Finding a Grip on a Copper-Domain Protein

Let's begin with an arginine. It stands in a loop of our target, long, flexible and positively charged, with a proline just before it and a lysine just after, and the starting binder reaches for it with two acidic side chains at once. Around that charged spot the surface is mostly greasy, so the site asks for two kinds of chemistry side by side. The target is a blue (type 1) copper domain-containing protein from an unclassified Roseateles, and the sequence here may be only one domain of it. The binder is a minibinder of 68 residues. Please keep in mind that the structures and the outcomes I describe are all computed, none of them measured, so every statement about binding is a forecast.

The target sequence: MSRSNFPALSLLLALLCAPAAWAHGNHVHAQRNAAGPFPVEQLEAGIPGNPRKMQRTWLLELGDDERFEPAQLSIPLGSTVRLVISNSGSRPHEWALGTPAALKAMAEERRQRGKPLEDSVHVFTIAPGDKEEVVWEFNRPGTLHMQCLDPAHAGKGQPGRILVQPKP
The starting binder: MLEFEDKDGDVLINLYRGSGRYRAIVYVERDDDYVPAYYLRLSEEEYDDLHERLRGRMRLREYEYFDR

A model of the two together, with the target as the first chain:
């Protein structure tokens, strides 16, 4: 983090340390700080994207059959895209985005943990009948997958695929 | 989602709520772009407090899901 970014963090911390938050006691603010801020890191799957650079929006449905509609996207390398994932099913979906290897590791961690992974920029739960959005910069080439990590759903569907390829 | 920009254009803060989740992503200016630096998982109360404070201090832009 460069020195030019320090005022930005100070501004955020000042806004979060509002008098209303302090009026409820000091113990509460310590718990808030333990929930973040978290640094954003570059993943093999990409990174959260700047909304001002969104080039298009994809609406994706994920139902009880554990299948995405559409099942595959082609995205030019370097594009920032808004994904809107609609859970059209009757159960929560623990949606995750990653390379096939990363998703395999996350699915194993999910099984061992016995409950949903912690929410992050690329892993989260979508309630039945609800939608979630992700603004993502696809700045690494290759094939990515999307899937629900819930072990109870294993083997019922197919991962969604995202092909990230250089422009022709 | 909601986007806030500070007066000098050094910071963007994206506030996101949906499906019972509340989050913020903080972007910082670097080389004429905004790169993500931090994210926060927020309670509803924390989100509401942050939202109100940002409205009083930063410039707002709203992104509608189906505004076309």

The arginine is target R52, and binder residues E3 and E5, on the first strand, both form salt bridges with it. Binder M1 and Y63 rest on P51 and M54 nearby. On the fourth strand, binder P36, Y38, Y39 and L40 cover a greasy stretch of target loop from G36 to V40, and binder R21 pairs with target D119 and E132. A binder helix lays L50 and L54 against target leucines. We change this binder step by step, always comparing with the best version so far, which I'll call the parent.

We start on the first strand, with E5P. When you put this replacement into the binder, predicted affinity for the target falls. In the parent, E5 holds R52 through a salt bridge; P5 has no steady contact with the target at all. The whole pose shifts, and binder L12 lets go of R52 too, while S19 and L50 pick up small new contacts. A likely reason is that proline's rigid ring fits poorly in a strand. The parent stays as it was.

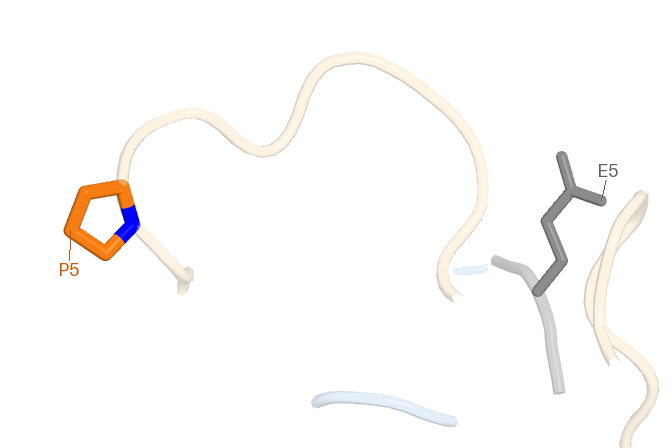
Close-up of E5P, with the old side chain in gray and the new one in orange, the old binder laid onto the new pose, and no target residue close enough to be drawn in blue. Each close-up shows one of several predicted models, with close polar atoms joined by dashes; the text counts only contacts that most of the models share.

Next comes L40Y, on the fourth strand. The complex formed by the target and this mutant is likely no different from the parent's. L40 packs against target G36 and P37. Y40 keeps both and reaches further, to target L12 and L16. The larger aromatic ring probably explains the longer reach, but the extra contact buys no predicted gain. We keep L40.

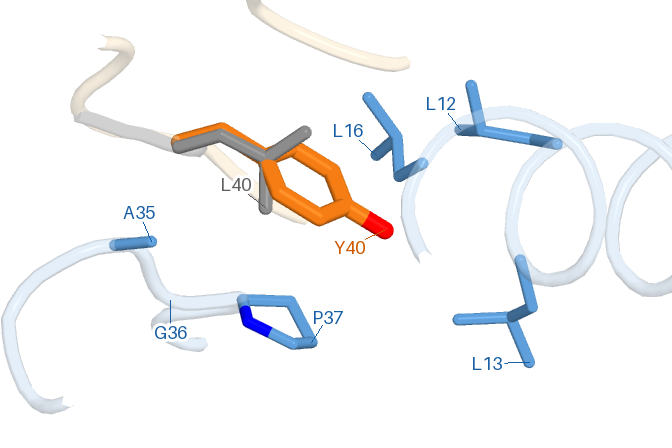
Close-up of L40Y, with target residues L12, L13, L16, A35, G36 and P37 drawn.

Now a double mutant, Y16F/Y65L, with one change on the second strand and one in the loop near the binder's end. Annotation for the binder: this pair is predicted to make it bind the target about as before. Y16 lies against target E133, and F16 does the same, so the ring seems to matter more here than its hydroxyl. Y65 only grazes target R82, while L65 forms a hydrogen bond to it through its own backbone. Neither replacement is carried forward.

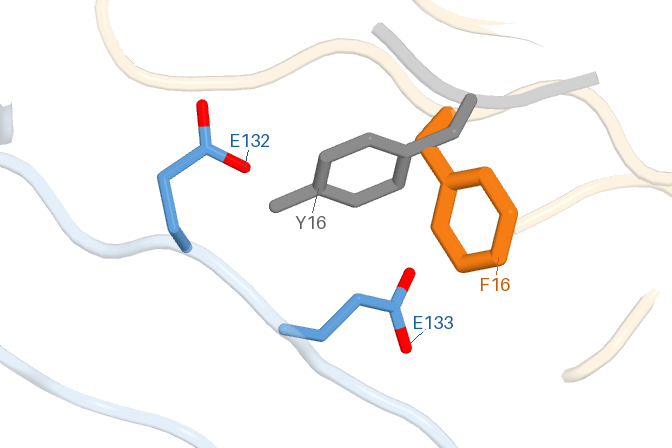
Close-up of Y16F, with target residues E132 and E133 drawn.

The next replacement is Y39H, in the middle of the fourth strand. It is predicted to leave binding to the target essentially unchanged. Y39 pairs backbone to backbone with target F38 and covers F38, V40, S120 and V121. H39 keeps the pairing and most of that cover, losing only S120. Histidine is smaller but still aromatic, which may be why it can stand in. The parent keeps its tyrosine.

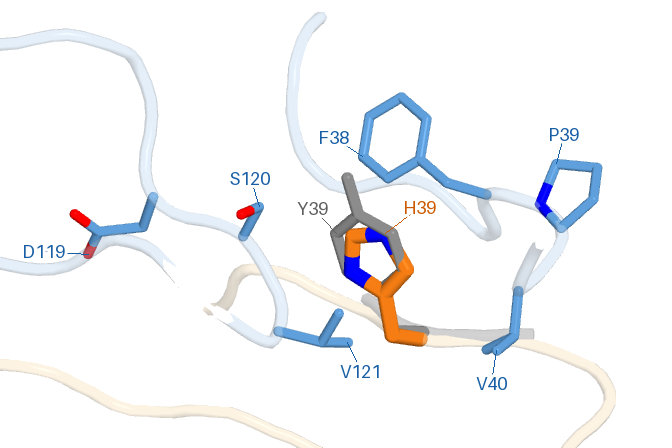
Close-up of Y39H, with target residues F38, P39, V40, D119, S120 and V121 drawn.

We move to the helix for L50V. If this replacement is made, the binder is expected to bind the target equally well. L50 sits against target L16; V50 touches L16 and L12, and its neighbor I13 also finds L12. Both side chains are greasy, and so is the patch they face, so the swap plausibly costs little. L50 remains.

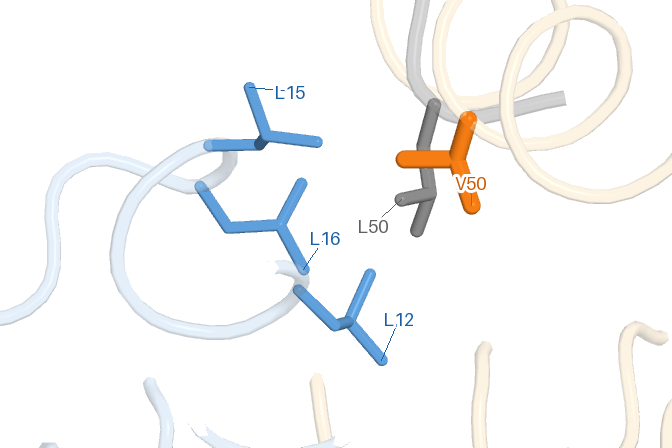
Close-up of L50V, with target residues L12, L15 and L16 drawn.

Back on the fourth strand, we try Y38E. Once it is introduced, the binder becomes, by prediction, neither tighter nor weaker. Y38 rests on target P37 and P39. E38 holds on to P37 alone, and at a distance binder Y27 loses P51. On paper that is a poorer interface, and the contacts don't tell us why the prediction holds steady. The parent doesn't change.

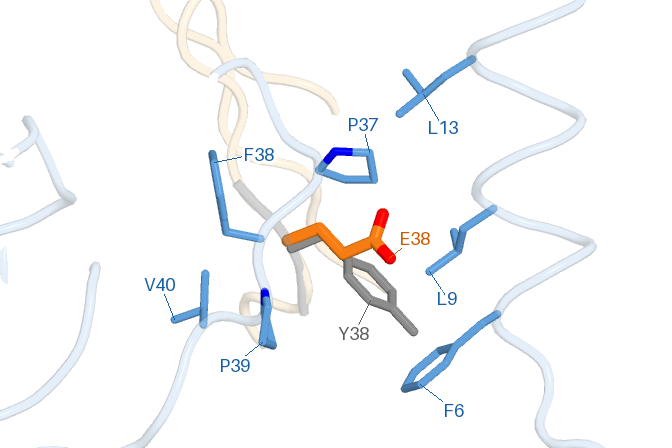
Close-up of Y38E, with target residues F6, L9, L13, P37, F38, P39 and V40 drawn.

Here is another pair, M1I/A37V. When you put both into the binder, predicted affinity for the target falls. M1, at the start of the first strand, packs on target P51, M54 and V135, and its backbone bonds to E133. I1 keeps P51 and touches E133, but loses M54, V135 and the hydrogen bond. V37 keeps the backbone pairing that A37 has with target V40. Binder Y27 also drops P51. The shorter reach of isoleucine may be part of the story, but the pair was made together, so we can't assign the blame yet. Both replacements are dropped.

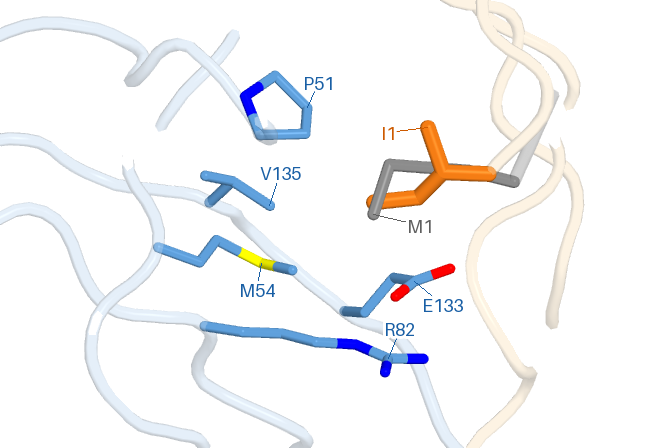
Close-up of M1I, with target residues P51, M54, R82, E133 and V135 drawn.

We return to position 39, this time with Y39E. The complex formed by the target and this mutant is likely far looser than the parent's. The backbone pairing with target F38 survives, yet E39 packs only on V121; the cover over F38, V40 and S120 is gone. Elsewhere, R21 loses its salt bridge with target D119, S19 loses D130 and Y27 loses P51. I'd infer that a negative charge suits this largely greasy pocket badly, especially as the aromatic histidine is tolerated here. The parent stands.

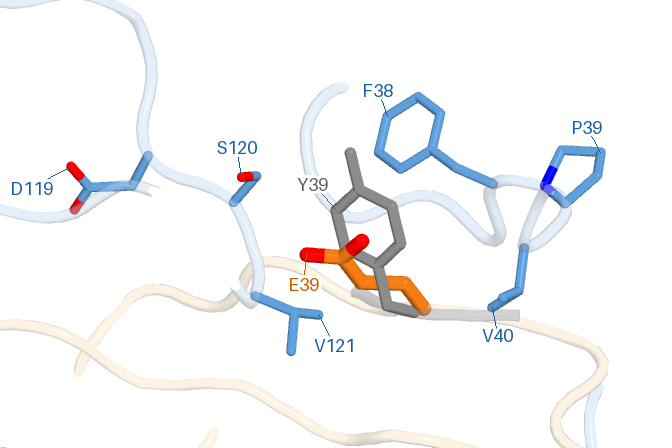
Close-up of Y39E, with target residues F38, P39, V40, D119, S120 and V121 drawn.

Now we make Y65L by itself. Annotation for the binder: this replacement is predicted to make it bind the target no differently. Y65 grazes target R82, and L65 grazes R82 and E133. Binder L50 gains L15, while M1 loses its backbone hydrogen bond to E133. With so little contact on either side of the swap, a quiet result is plausible. Y65 stays.

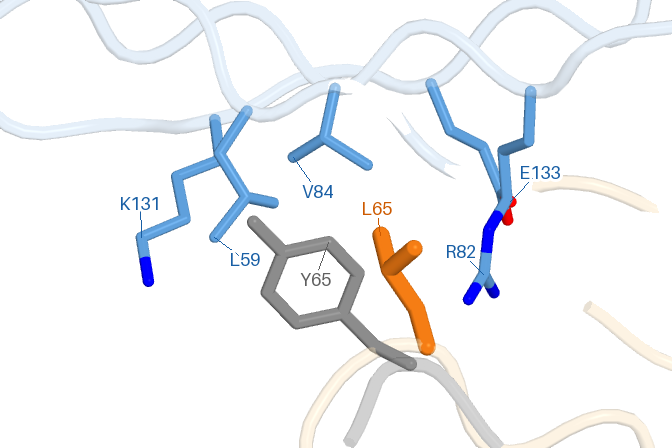
Close-up of Y65L, with target residues L59, R82, V84, K131 and E133 drawn.

The next mutant is E3K/A37D. Together these replacements are predicted to weaken binding to the target. E3 forms a salt bridge with R52; K3 sits close to that same arginine with the same positive charge, and rests on P51 instead. D37 keeps the backbone pairing with target V40. The pose shifts, M1 and Y63 both leave P51, and E64 loses its backbone hydrogen bond to R82. Repulsion between like charges is a natural suspect, though D37 may share the blame. Neither goes forward.

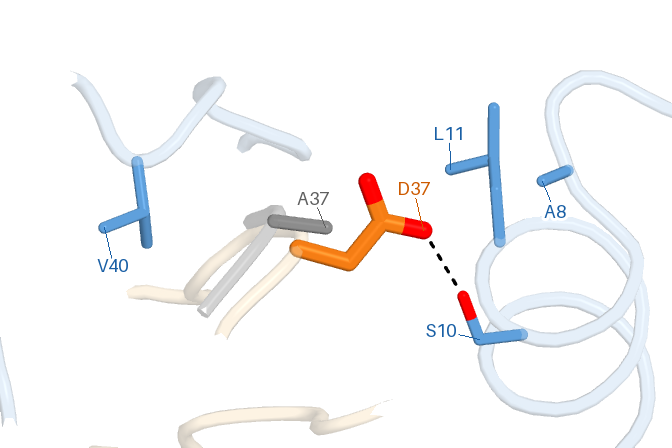
Close-up of A37D, with target residues A8, S10, L11 and V40 drawn.

We turn to the third strand and R23M. If this replacement is made, the binder is expected to bind the target better. R23 barely reaches target E133. M23 lies across target D119, S120 and V121, a real contact where there was almost none. The neighbors adjust: R21 gives up its salt bridge with D119 but bonds through its side chain to the backbone of E133, and R41 now packs on E118. My inference is that a flexible, uncharged side chain fits this surface better than arginine does. R23M is carried forward, and this mutant is the new parent.

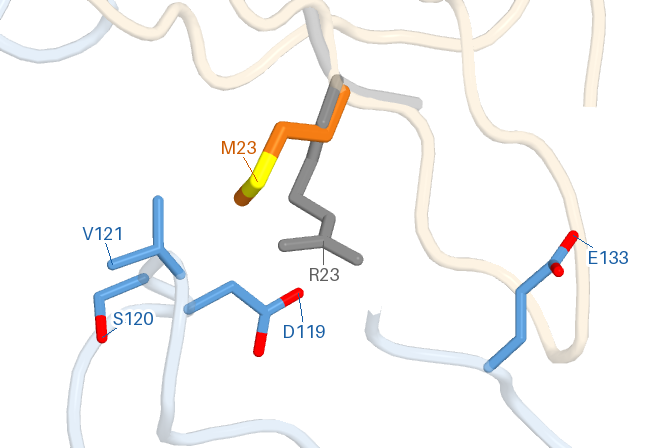
Close-up of R23M, with target residues D119, S120, V121 and E133 drawn.

On that parent, we make A37V alone. Once it is introduced, the binder becomes, by prediction, neither tighter nor weaker. V37 pairs with the backbone of target V40 just as A37 does, and Y38 trades target F38 for L12. The backbone does the work here, so a slightly larger greasy side chain probably matters little. This also shifts suspicion for the earlier M1I/A37V loss toward M1I, with the caution that the parent has changed since. A37 is kept.

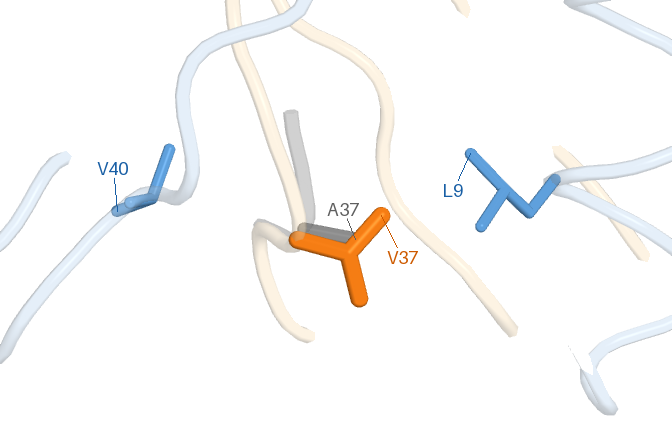
Close-up of A37V, with target residues L9 and V40 drawn.

Now R41N/Y63F, joining the fourth and fifth strands. When you put this pair into the binder, predicted affinity for the target holds. R41 is busy in the parent: it forms a salt bridge with target E118 and side-chain hydrogen bonds to the backbones of A34 and D119, it packs on F38, and its backbone pairs with A35. N41, shorter and uncharged, keeps the pairing and the bond to D119 but loses the rest. F63 keeps P51, gives up M54 and drops the hydrogen bond to R52's backbone, while Y65 picks up M54. The contacts suggest a loss that the prediction doesn't show, and I have no good explanation. The parent remains.

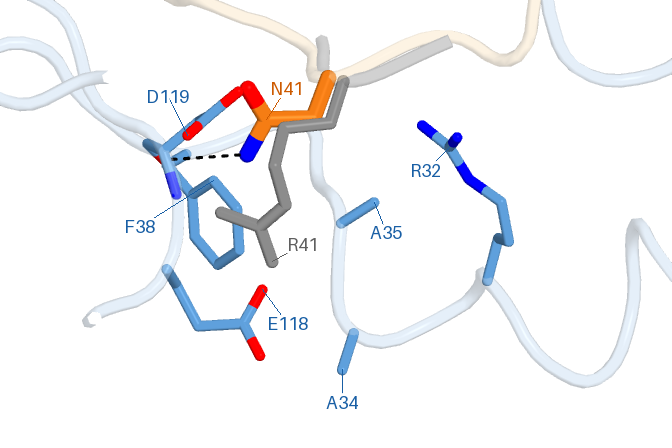
Close-up of R41N, with target residues R32, A34, A35, F38, E118 and D119 drawn.

We go back to position 3 with E3L/F66D. The complex formed by the target and this mutant is likely no different from the parent's. L3 gives up the salt bridge but packs on both P51 and R52, so greasy contact may make up for the lost charge pair. F66, in the tail, only brushes R82, and D66 touches nothing steadily. Y16 gains V134 and a side-chain hydrogen bond to V135's backbone, while Y39 loses V40. Neither replacement is adopted.

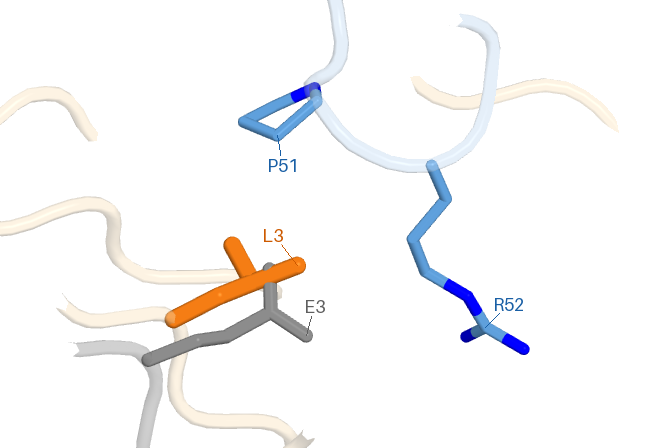
Close-up of E3L, with target residues P51 and R52 drawn.

Next is V26R, on the third strand. Annotation for the binder: this replacement is predicted to make it bind the target no differently. V26 hardly meets target L9. R26 lies along L16, the pose shifts, and Y38 loses L9. The long arginine finds something to lean on, but it is one modest contact exchanged for another. V26 stays.

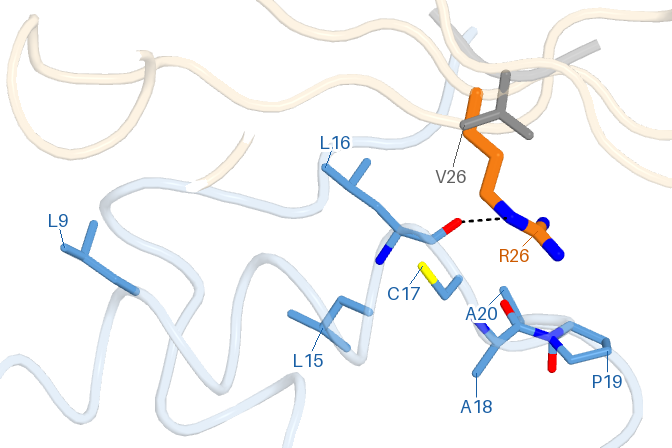
Close-up of V26R, with target residues L9, L15, L16, C17, A18, P19 and A20 drawn.

We revisit the first strand with E5V/D10E. Together these are predicted to strengthen binding to the target. That may surprise you, because E5 gives up its salt bridge with R52 and V5 only skims that arginine. D10, in a loop, brushes target N5, and E10 brushes A8 instead. Around them, L12 gains P51, Y16 gains V134 and M1 gains E133, while M1 and N14 leave P51. Valine is at home in a strand, which may help, but the contacts don't settle the matter and the two edits can't be separated. Both are carried forward, and we have a new parent.

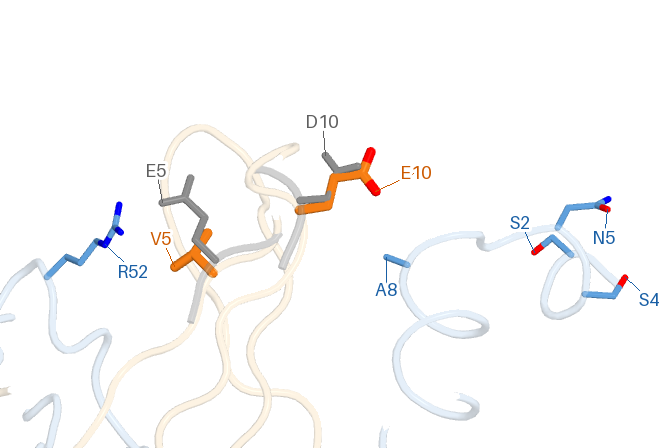
Close-up of E5V and D10E, with target residues S2, S4, N5, A8 and R52 drawn.

On it we place H51A/Y65L. If this pair is made, the binder is expected to bind the target equally well. Position 51, on the helix, has no steady contact before or after. Y65 bonds to target R82 through its backbone; L65 loses that and packs on V84 and E133, so a polar contact gives way to a greasier one. E3 also gains P51. The parent doesn't move.

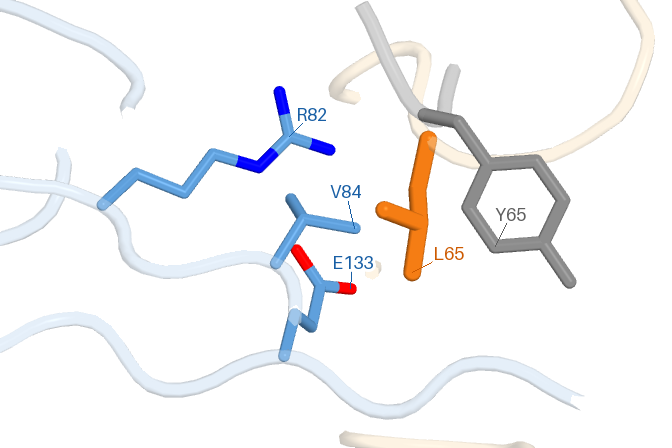
Close-up of Y65L, with target residues R82, V84 and E133 drawn.

Then comes G18S/M23R, which puts arginine back at 23. Once both are introduced, the binder becomes, by prediction, a weaker binder. S18 gains a hydrogen bond to target E132. R23 forms a salt bridge with E132 and a side-chain bond to E133's backbone, but the packing of M23 on D119, S120 and V121 disappears. Y16 also loses V134 and its bond to V135's backbone. It seems that new polar bonds don't repay the lost packing, though G18S is here as well. M23 is kept.

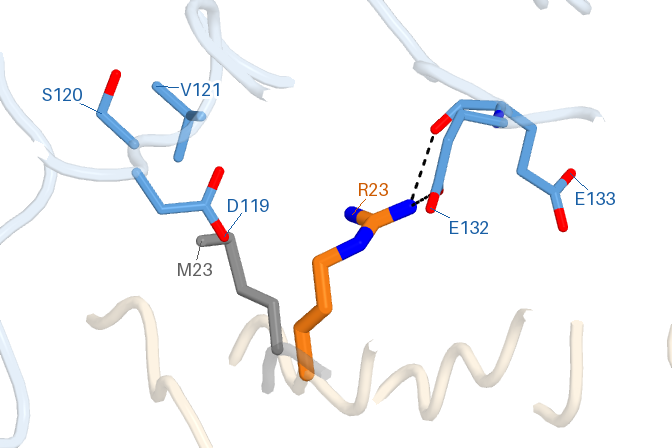
Close-up of M23R, with target residues D119, S120, V121, E132 and E133 drawn.

So let's see G18S in other company, as G18S/A37V. When you put this pair into the binder, predicted affinity for the target holds. S18 again bonds to E132, and V37 again pairs with V40's backbone. Y16 suffers the same losses as in the previous mutant, so those losses alone don't look decisive, and M23R becomes the stronger suspect there. S19 swaps its bond to A127's backbone for one to D130, and Y65 adds V84 and E133. The parent is unchanged.

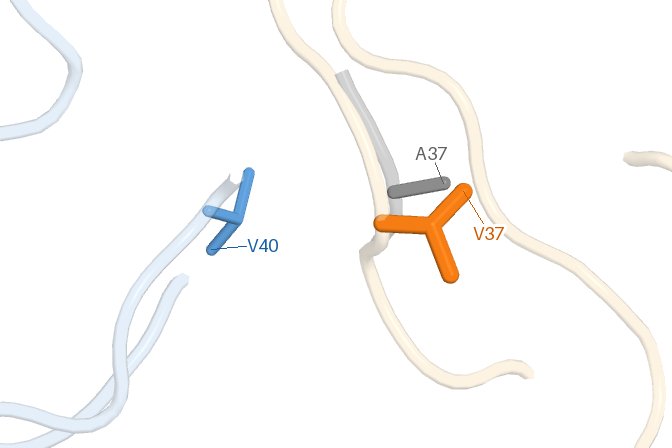
Close-up of A37V, with target residue V40 drawn.

That is the last mutant. The best design overall is the start plus R23M, E5V and D10E, and it is predicted to bind better than the start, with a confidently modelled interface.

The final binder: MLEFVDKDGEVLINLYRGSGRYMAIVYVERDDDYVPAYYLRLSEEEYDDLHERLRGRMRLREYEYFDR

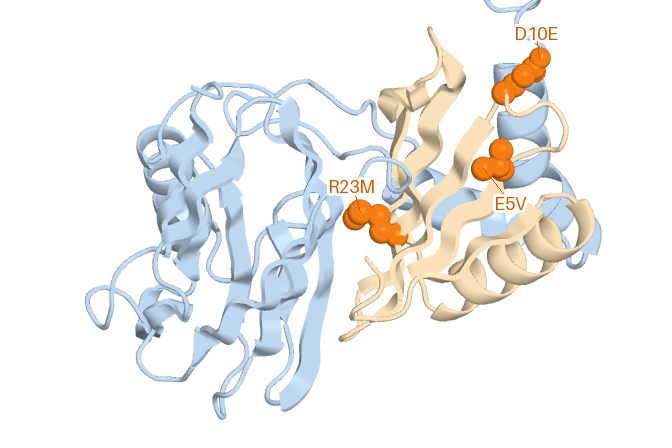
The whole final complex, with the target in pale blue, the binder in pale orange, and the side chains that differ from the start shown as orange spheres.

So what does this target want from a binder? The predictions favor an aromatic side chain at position 39, over target F38, V40 and V121: tyrosine or histidine will do, and glutamate is the replacement to avoid most firmly. At 23 they favor methionine, spread over D119, S120 and V121, rather than arginine. Around R52, position 3 can be acidic or, judging from a paired mutant, greasy; lysine there looks risky, though it was only seen beside A37D. At 5, proline is disfavored, while valine belongs to a winning pair whose credit we can't divide. At 1, methionine looks safer than isoleucine, again with some doubt. Position 37 mainly offers its backbone to V40, and a small greasy residue suffices. Positions 38, 40, 50 and 65 put up with the changes we made, so they are places to adjust other properties. R21, Y27, D33 and P36 also hold the modelled interface, through charge pairs, hydrogen bonds and packing, but we never changed them, so their importance is only inferred. The broader lesson is to cover the greasy ground well, and not to assume that one more salt bridge means a better binder.